The binder covers a largely aromatic surface of a protein adenylyltransferase from Methanocorpusculaceae, formed by helices, a short strand and neighbouring loops. It is a 90-residue minibinder that meets this surface with its second and third helices.

The target sequence is: MSIRQTVLETLEHEYPYLQERFGLVQLRLFGSVSRGEDSEESDIDLLYIFKPEYETYQNLFALHEYLTELFGRKVDLVSEEWSGERFLSVVLQDAVTCSAGGMA

The starting binder is: MSDSFIRKIRRNVPGLTLEELRRIVEKHIDFFRKIVRQMAKPGASREDAREFMRLFIDGFKQEYGLNDDEVEELRRFAERIIEEIFREHQ

The predicted pose of the binder on its target:
């Protein structure tokens, strides 16, 4: 009973707003949900990059609160810029990248 | 964070009750802990966490109009959180 497809559809519909409101350069779904291996207790794992002018505590907190409400479950936001190369090489294998007009 | 701190900063958000403000502040502190835990890996530098703490303090100062004493009180509290978490993961 994976939520993968629901999460992808929601992100696809929301991404233009998320990009405009929160200044996202990049947002990617990763982890168990991106692989369709999630359980009812799984968090939604997302990698983010903000435009430099949006790199504030208030923006990160606001994004977290918005996505938590949107999905009705815990969201883990991970900075792509602060992540190590080994971690990224593993998670990006199955990550799904948001873009205007679709998911890739 | 102490009740004294919550009462002091309430002066700038008079539309909130003390309990409403306490819950909001608790959400921020929980979120701060969550982010610092993500940063705390074996061999990780506390400096990245302190950079995030500076953003956290600046955001709180802007939102609640903190004076210098309140900024320092929040900074000391956030610093203790960083030390506790890094000690657990080191």
């Amino acid at each position: 009973m994976s939520i993968r497809q629901t999460v992808l559809e929601t992100l696809e519909h929301e991404y233009p707003y998320l990009q405009e409101r929160f200044g996202l350069v990049q947002l990617r779904l990763f982890g168990s949900v991106s692989r369709g291996e999630d359980s009812e207790e799984s968090d939604i794992d997302l990698l983010y990059i903000f435009k430099p002018e949006y790199e504030t505590y208030q923006n990160l907190f606001a994004l977290h609160e918005y996505l938590t409400e949107l999905f009705g479950r815990k969201v883990d936001l991970v900075s792509e810029e602060w992540s190590g190369e080994r971690f990224l090489s593993v998670v990006l294998q199955d990550a799904v990248t948001c873009s205007a007009g679709g998911m890739a | 964070m102490s009740d004294s701190f919550i009462r002091k900063i309430r002066r700038n958000v008079p539309g909130l009750t003390l309990e409403e403000l306490r819950r909001i502040v608790e959400k921020h502190i929980d979120f701060f802990r969550k982010i610092v835990r993500q940063m705390a890996k074996p061999g990780a530098s506390r400096e990245d966490a302190r950079e995030f703490m500076r953003l956290f303090i600046d955001g709180f100062k802007q939102e609640y109009g903190l004076n210098d004493d309140e900024v320092e009180e929040l900074r000391r509290f956030a610093e203790r959180i960083i030390e506790e978490i890094f000690r657990e993961h080191q």

All structures and outcomes described here are computed predictions, not measurements. Each trial modifies the best design so far, the current lead, and is compared with it. Substitutions carry forward only where stated.

The first trial makes D48→N/G59→A in the binder, where D48 rests against target W82 and G59 grazes target Q58. The pair is expected to raise affinity, and the variant becomes the current lead. N48 adds a hydrogen bond to the W82 backbone, while A59 lies against target Y57 and Q58. Either substitution could account for the gain.

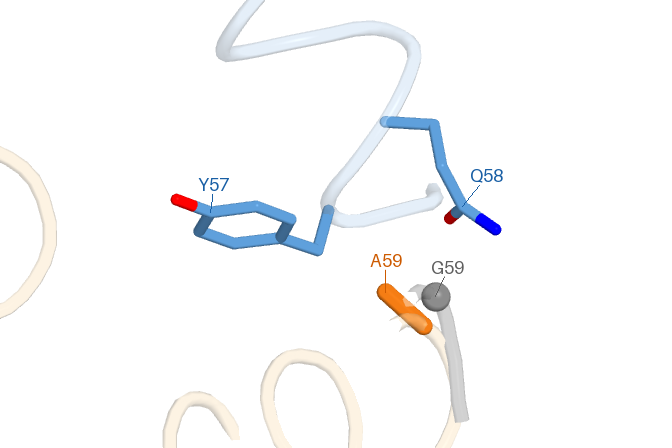
G59→A beside target Y57 and Q58, with the old side chain gray, the new one orange and target residues blue. Here and below, any dashes link polar atoms that lie close in one sampled model; the text goes by what most predictions agree on, which may be fewer bonds.

Trial 2 makes F52→Y/A59→I. Binder F52 touches target Y57, L60 and W82, and A59 touches Y57 and Q58. With these substitutions, the binder is predicted to bind far worse. No reliable placement emerges, so any reason is conjecture: a buried hydroxyl, crowding by isoleucine, or both.

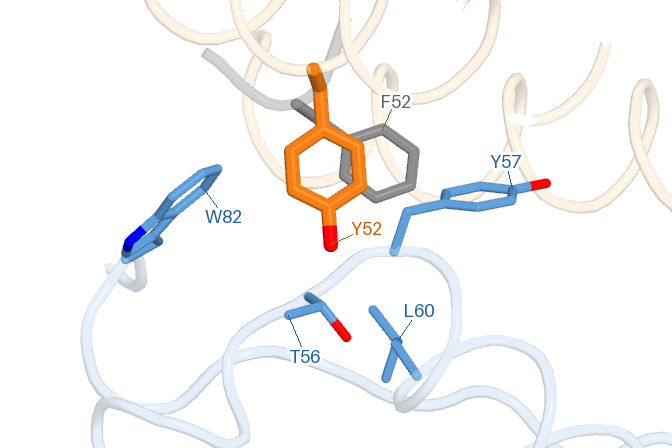
F52→Y among target Y57, L60 and W82.

Trial 3 makes A59→V alone, again facing target Y57 and Q58. In the model, this appears to compromise binding severely. Valine keeps both neighbours, but hydrogen bonds to them from binder H28 and Q62 are lost, as is the packing of binder N48 against target W82. A branched side chain probably wedges the surfaces apart.

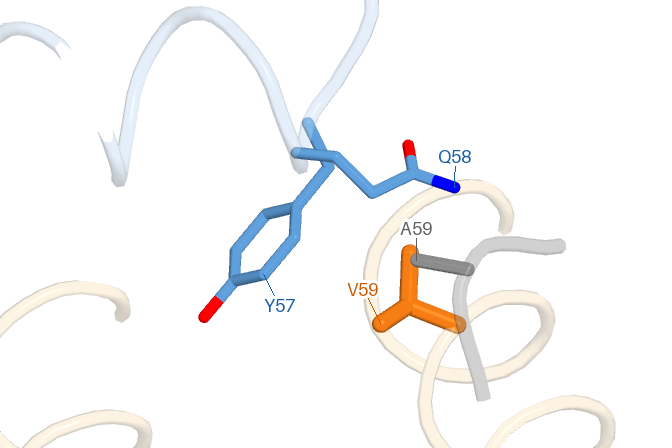
A59→V beside target Y57 and Q58.

Trial 4, H28→Y, replaces a histidine that hydrogen-bonds to target Y57 and lies against both it and F61. The variant is predicted to bind much like the current lead. Tyrosine loses one hydrogen bond but keeps the backbone one and both ring contacts, suggesting that another aromatic residue can serve here.

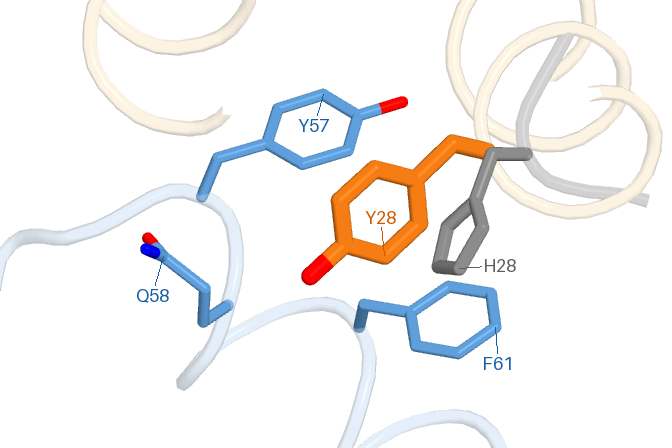
H28→Y beside target Y57, Q58 and F61.

Trial 5, H28→M/E51→L, changes the same histidine and a glutamate touching target W82. The pair is expected to lower affinity sharply. L51 still meets W82, but M28 loses target F61, and binder K34 loses its hydrogen bond to target H64. The missing ring may matter, although neither substitution is isolated.

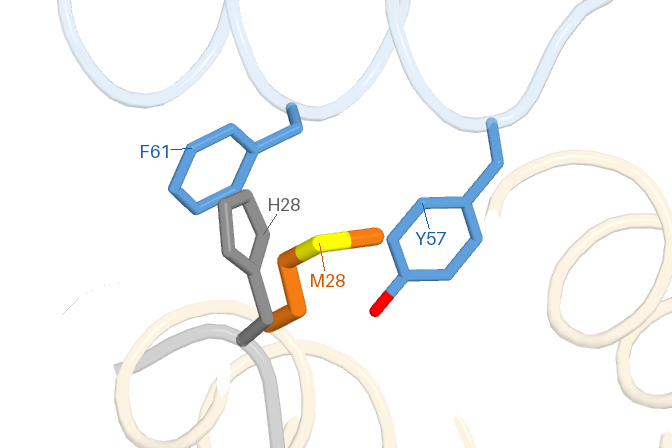
H28→M beside target Y57 and F61.

Trial 6 makes H28→Y/M39→V/F56→V. Binder H28 and F56 both touch target Y57, and M39 touches target W82. If all three are made, predicted binding is far worse. V39 loses steady target contact, while V56 still reaches Y57. Since H28→Y alone is tolerated, the smaller valines are the likelier cause, perhaps by leaving aromatic surface poorly covered.

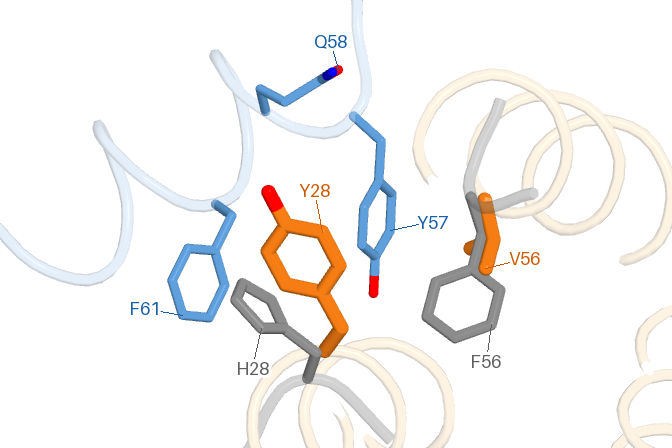
H28→Y/F56→V around target Y57, Q58 and F61.

Trial 7, F31→H, alters a ring nestled among target Y57, L60, F61 and H64. It appears to compromise modelled binding greatly. Histidine retains only F61 and H64, which suggests that this hydrophobic hollow needs a larger, less polar ring.

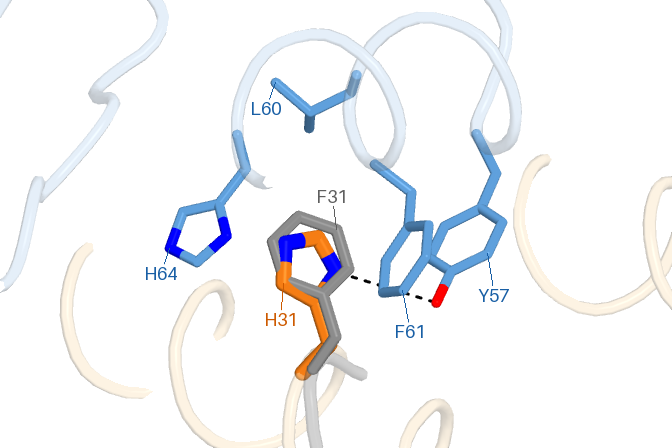
F31→H among target Y57, L60, F61 and H64.

Trial 8, Q62→E, changes a hydrogen-bond partner of target Q58. Computed binding is about as tight as in the current lead. Glutamate keeps the bond, plausibly because it too offers an accepting oxygen.

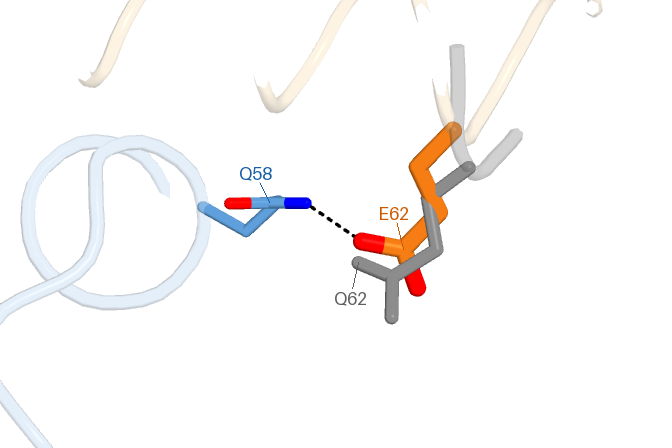
Q62→E beside target Q58.

Trial 9 makes K34→L/E51→A/A59→I. Binder K34 hydrogen-bonds to target H64 and the V75 backbone and forms a salt bridge with D76. Binder E51 touches target W82, and A59 touches target Y57 and Q58. The combination is expected to lower affinity greatly. L34 merely leans on H64, A51 loses steady contact, and binder H28 and Q62 lose the same bonds as with A59→V. Lost polar anchoring and crowding may both contribute.

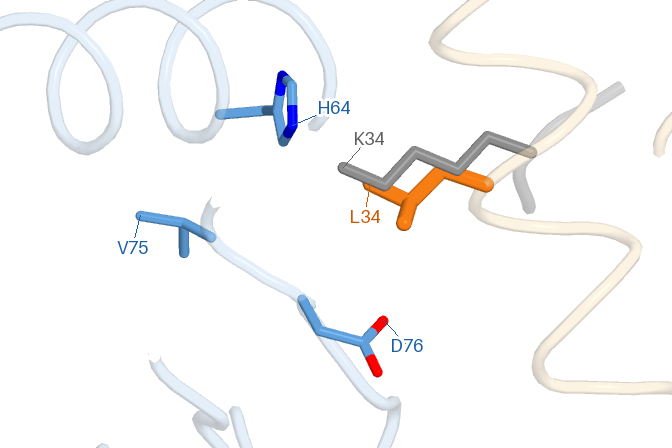
K34→L beside target H64, V75 and D76.

Trial 10, H28→R/N48→S, replaces the histidine against target Y57 and F61 and the asparagine bonded to target W82. So altered, the binder is predicted to bind much worse. Its position on the target is too uncertain for contacts to explain why.

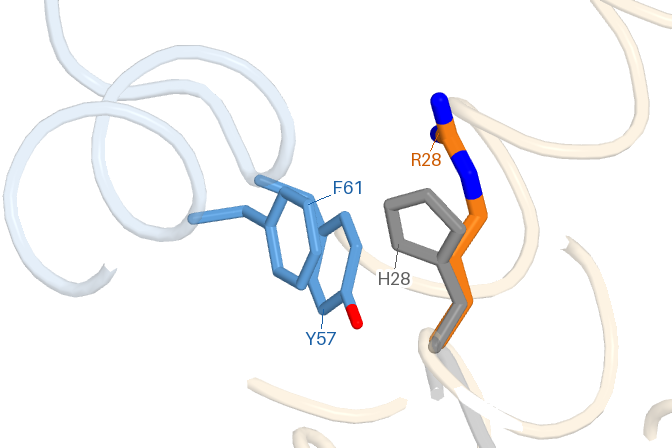
H28→R beside target Y57 and F61.

Trial 11 makes Q38→L/Q62→E/H89→L. In the current lead, Q38 hydrogen-bonds to target D76 and Q62 to target Q58, while H89 has no lasting contact. The set appears to boost predicted binding and is carried forward. L38 rests against D76, E62 keeps its bond, and L89 stays off the interface. Q62→E alone is neutral, hinting at the other two, but the contacts offer no clear explanation.

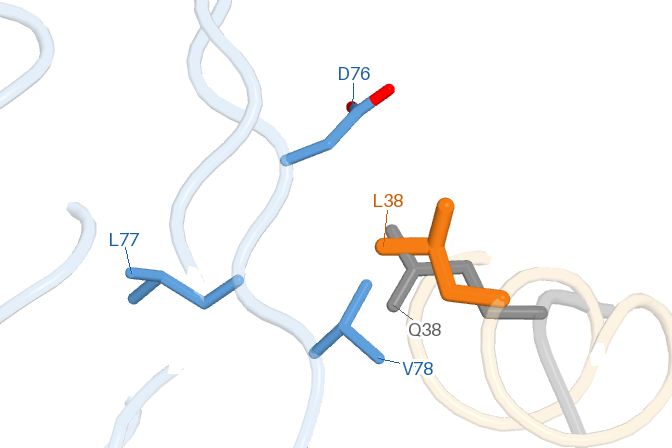
Q38→L beside target D76, L77 and V78.

Trial 12, I35→T, changes a residue lying against target L60. The variant is modelled to bind about as well as the current lead. Threonine only brushes L60, so close packing here seems dispensable.

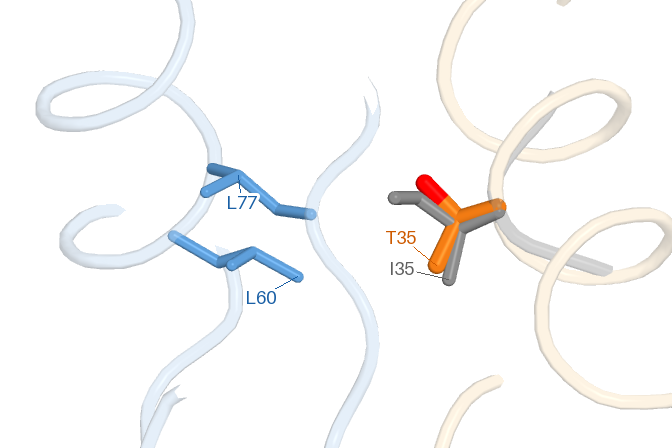
I35→T near target L60 and L77.

Trial 13, K34→R, replaces the lysine linking target H64, V75 and D76. It is expected to leave affinity essentially intact. Arginine loses the H64 bond and approaches the like-charged target K74, but keeps the V75 bond and D76 salt bridge, which probably suffice.

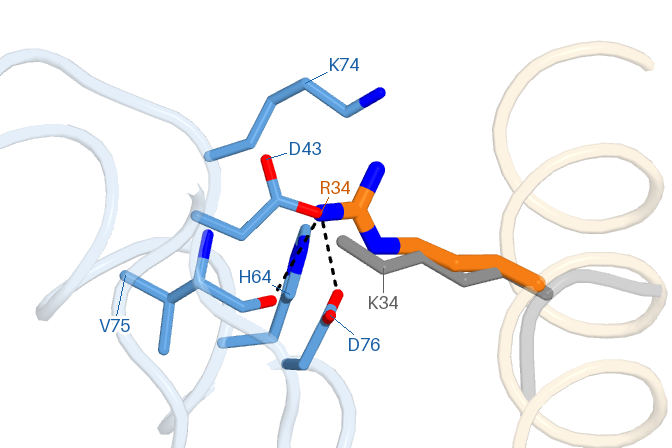
K34→R among target H64, K74, V75 and D76.

Trial 14 makes F31→N/I35→F/L38→A. Binder F31 fills the hydrophobic hollow, I35 touches target L60, and L38 touches target D76. If these are made, binding is predicted to be far worse. The model finds no dependable arrangement, but the result for F31→H makes loss of that phenyl ring a plausible cause.

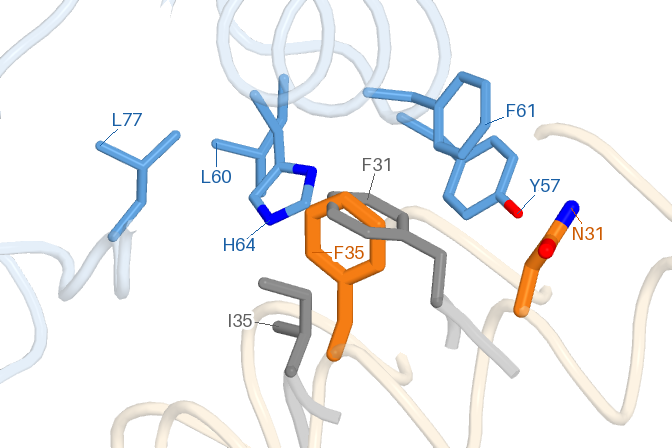
F31→N/I35→F among target Y57, L60, F61, H64 and L77.

Trial 15, K34→D/F52→L, alters the lysine paired with target D76 and the ring spanning target Y57, L60 and W82. The pair appears to compromise computed binding. D34 holds no steady contact, and L52 reaches only W82. Repulsion from D76 and thinner hydrophobic cover could each play a part.

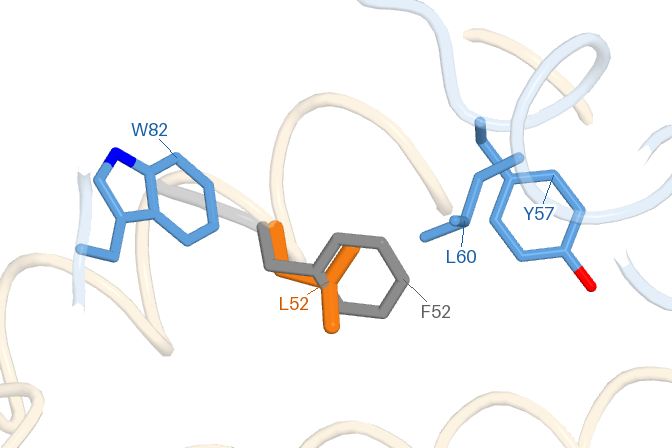
F52→L among target Y57, L60 and W82.

Trial 16 makes I35→F alone, next to target L60. Predicted binding roughly matches the current lead. Phenylalanine keeps L60 and also reaches target Y48 and W82, so there seems to be room here, though filling it brings no evident benefit.

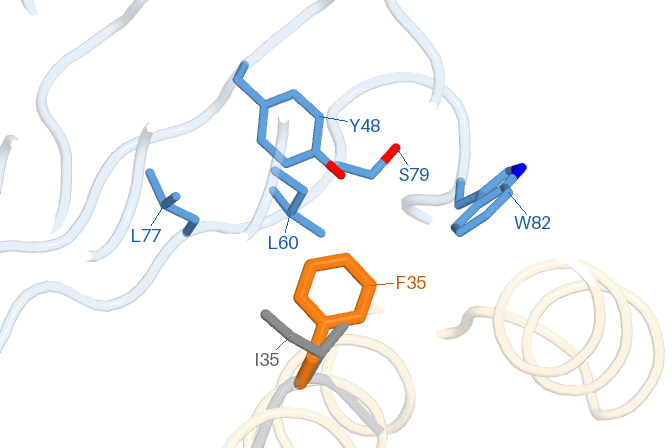
I35→F among target Y48, L60 and W82.

Trial 17, P42→A, replaces a proline that touches target F87 and shares a backbone hydrogen bond with target G84. It is expected to raise affinity and joins the current lead. Alanine makes the same contacts, so they do not explain the gain. Removing the proline ring may let the helix settle more comfortably.

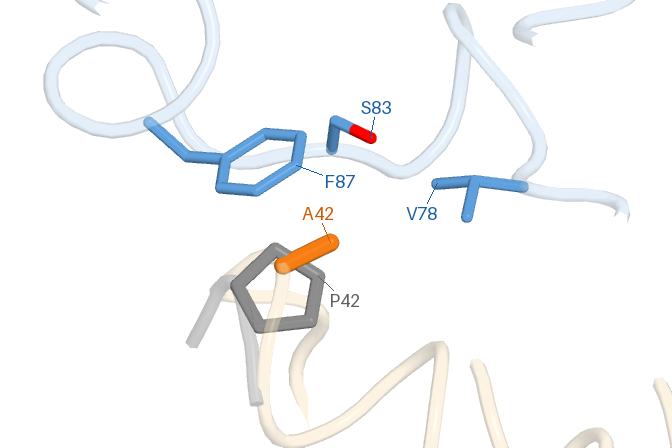
P42→A near target V78, S83 and F87.

Trial 18, L38→G, removes the side chain resting on target D76. With this substitution, the binder is predicted to bind about equally well. Glycine makes no lasting contact, while binder K34 now also lies against D76 and may compensate.

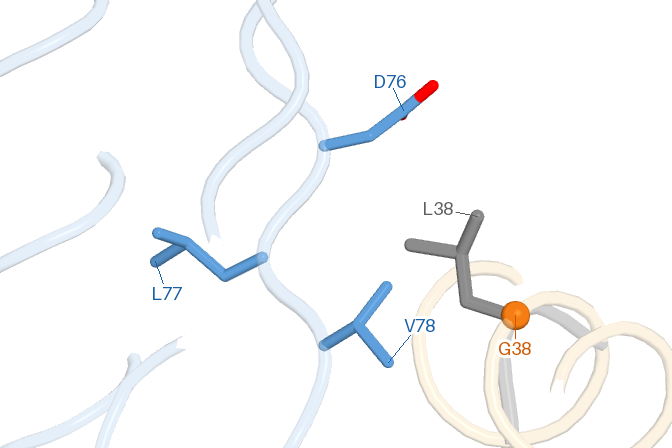
L38→G near target D76, L77 and V78.

The best design overall is that of trial 17, which carries Q38→L/P42→A/D48→N/G59→A/Q62→E/H89→L. It is predicted to bind far better than the starting binder, and its interface is modelled with confidence.

Its sequence is: MSDSFIRKIRRNVPGLTLEELRRIVEKHIDFFRKIVRLMAKAGASRENAREFMRLFIDAFKEEYGLNDDEVEELRRFAERIIEEIFRELQ

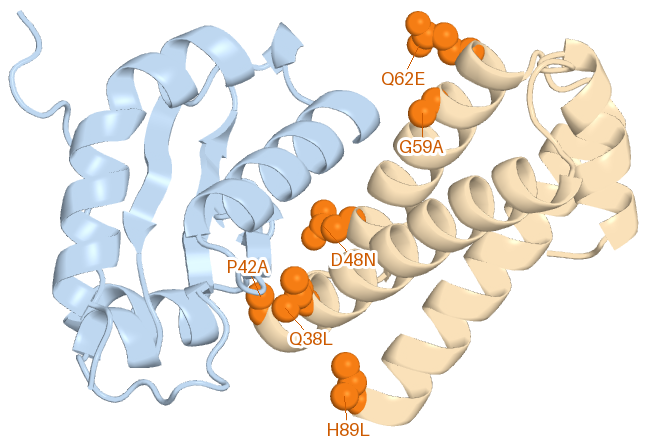
The final complex, with the target pale blue, the binder pale orange and side chains that differ from the start as orange spheres.

The predictions favor a binder that covers target Y57, L60, F61 and W82 with large, mostly aromatic side chains. The clearest case is binder F31, where even histidine is costly, while position 28 accepts histidine or tyrosine. Binder F52, F56 and M39 also seem worth keeping, although that evidence comes only from combined substitutions. Around this core, the predictions favor lysine or arginine at 34 for target V75 and D76, and glutamine or glutamate at 62 for target Q58.

Alanine is preferred to proline at binder position 42, and alanine at 59 together with asparagine at 48 improves on the starting pair. Positions 35 and 38 tolerate quite different side chains. The changes to avoid are branching at 59 and a polar residue at 31, and probably also losing the positive charge at 34 or shrinking the side chains that cover the target's rings.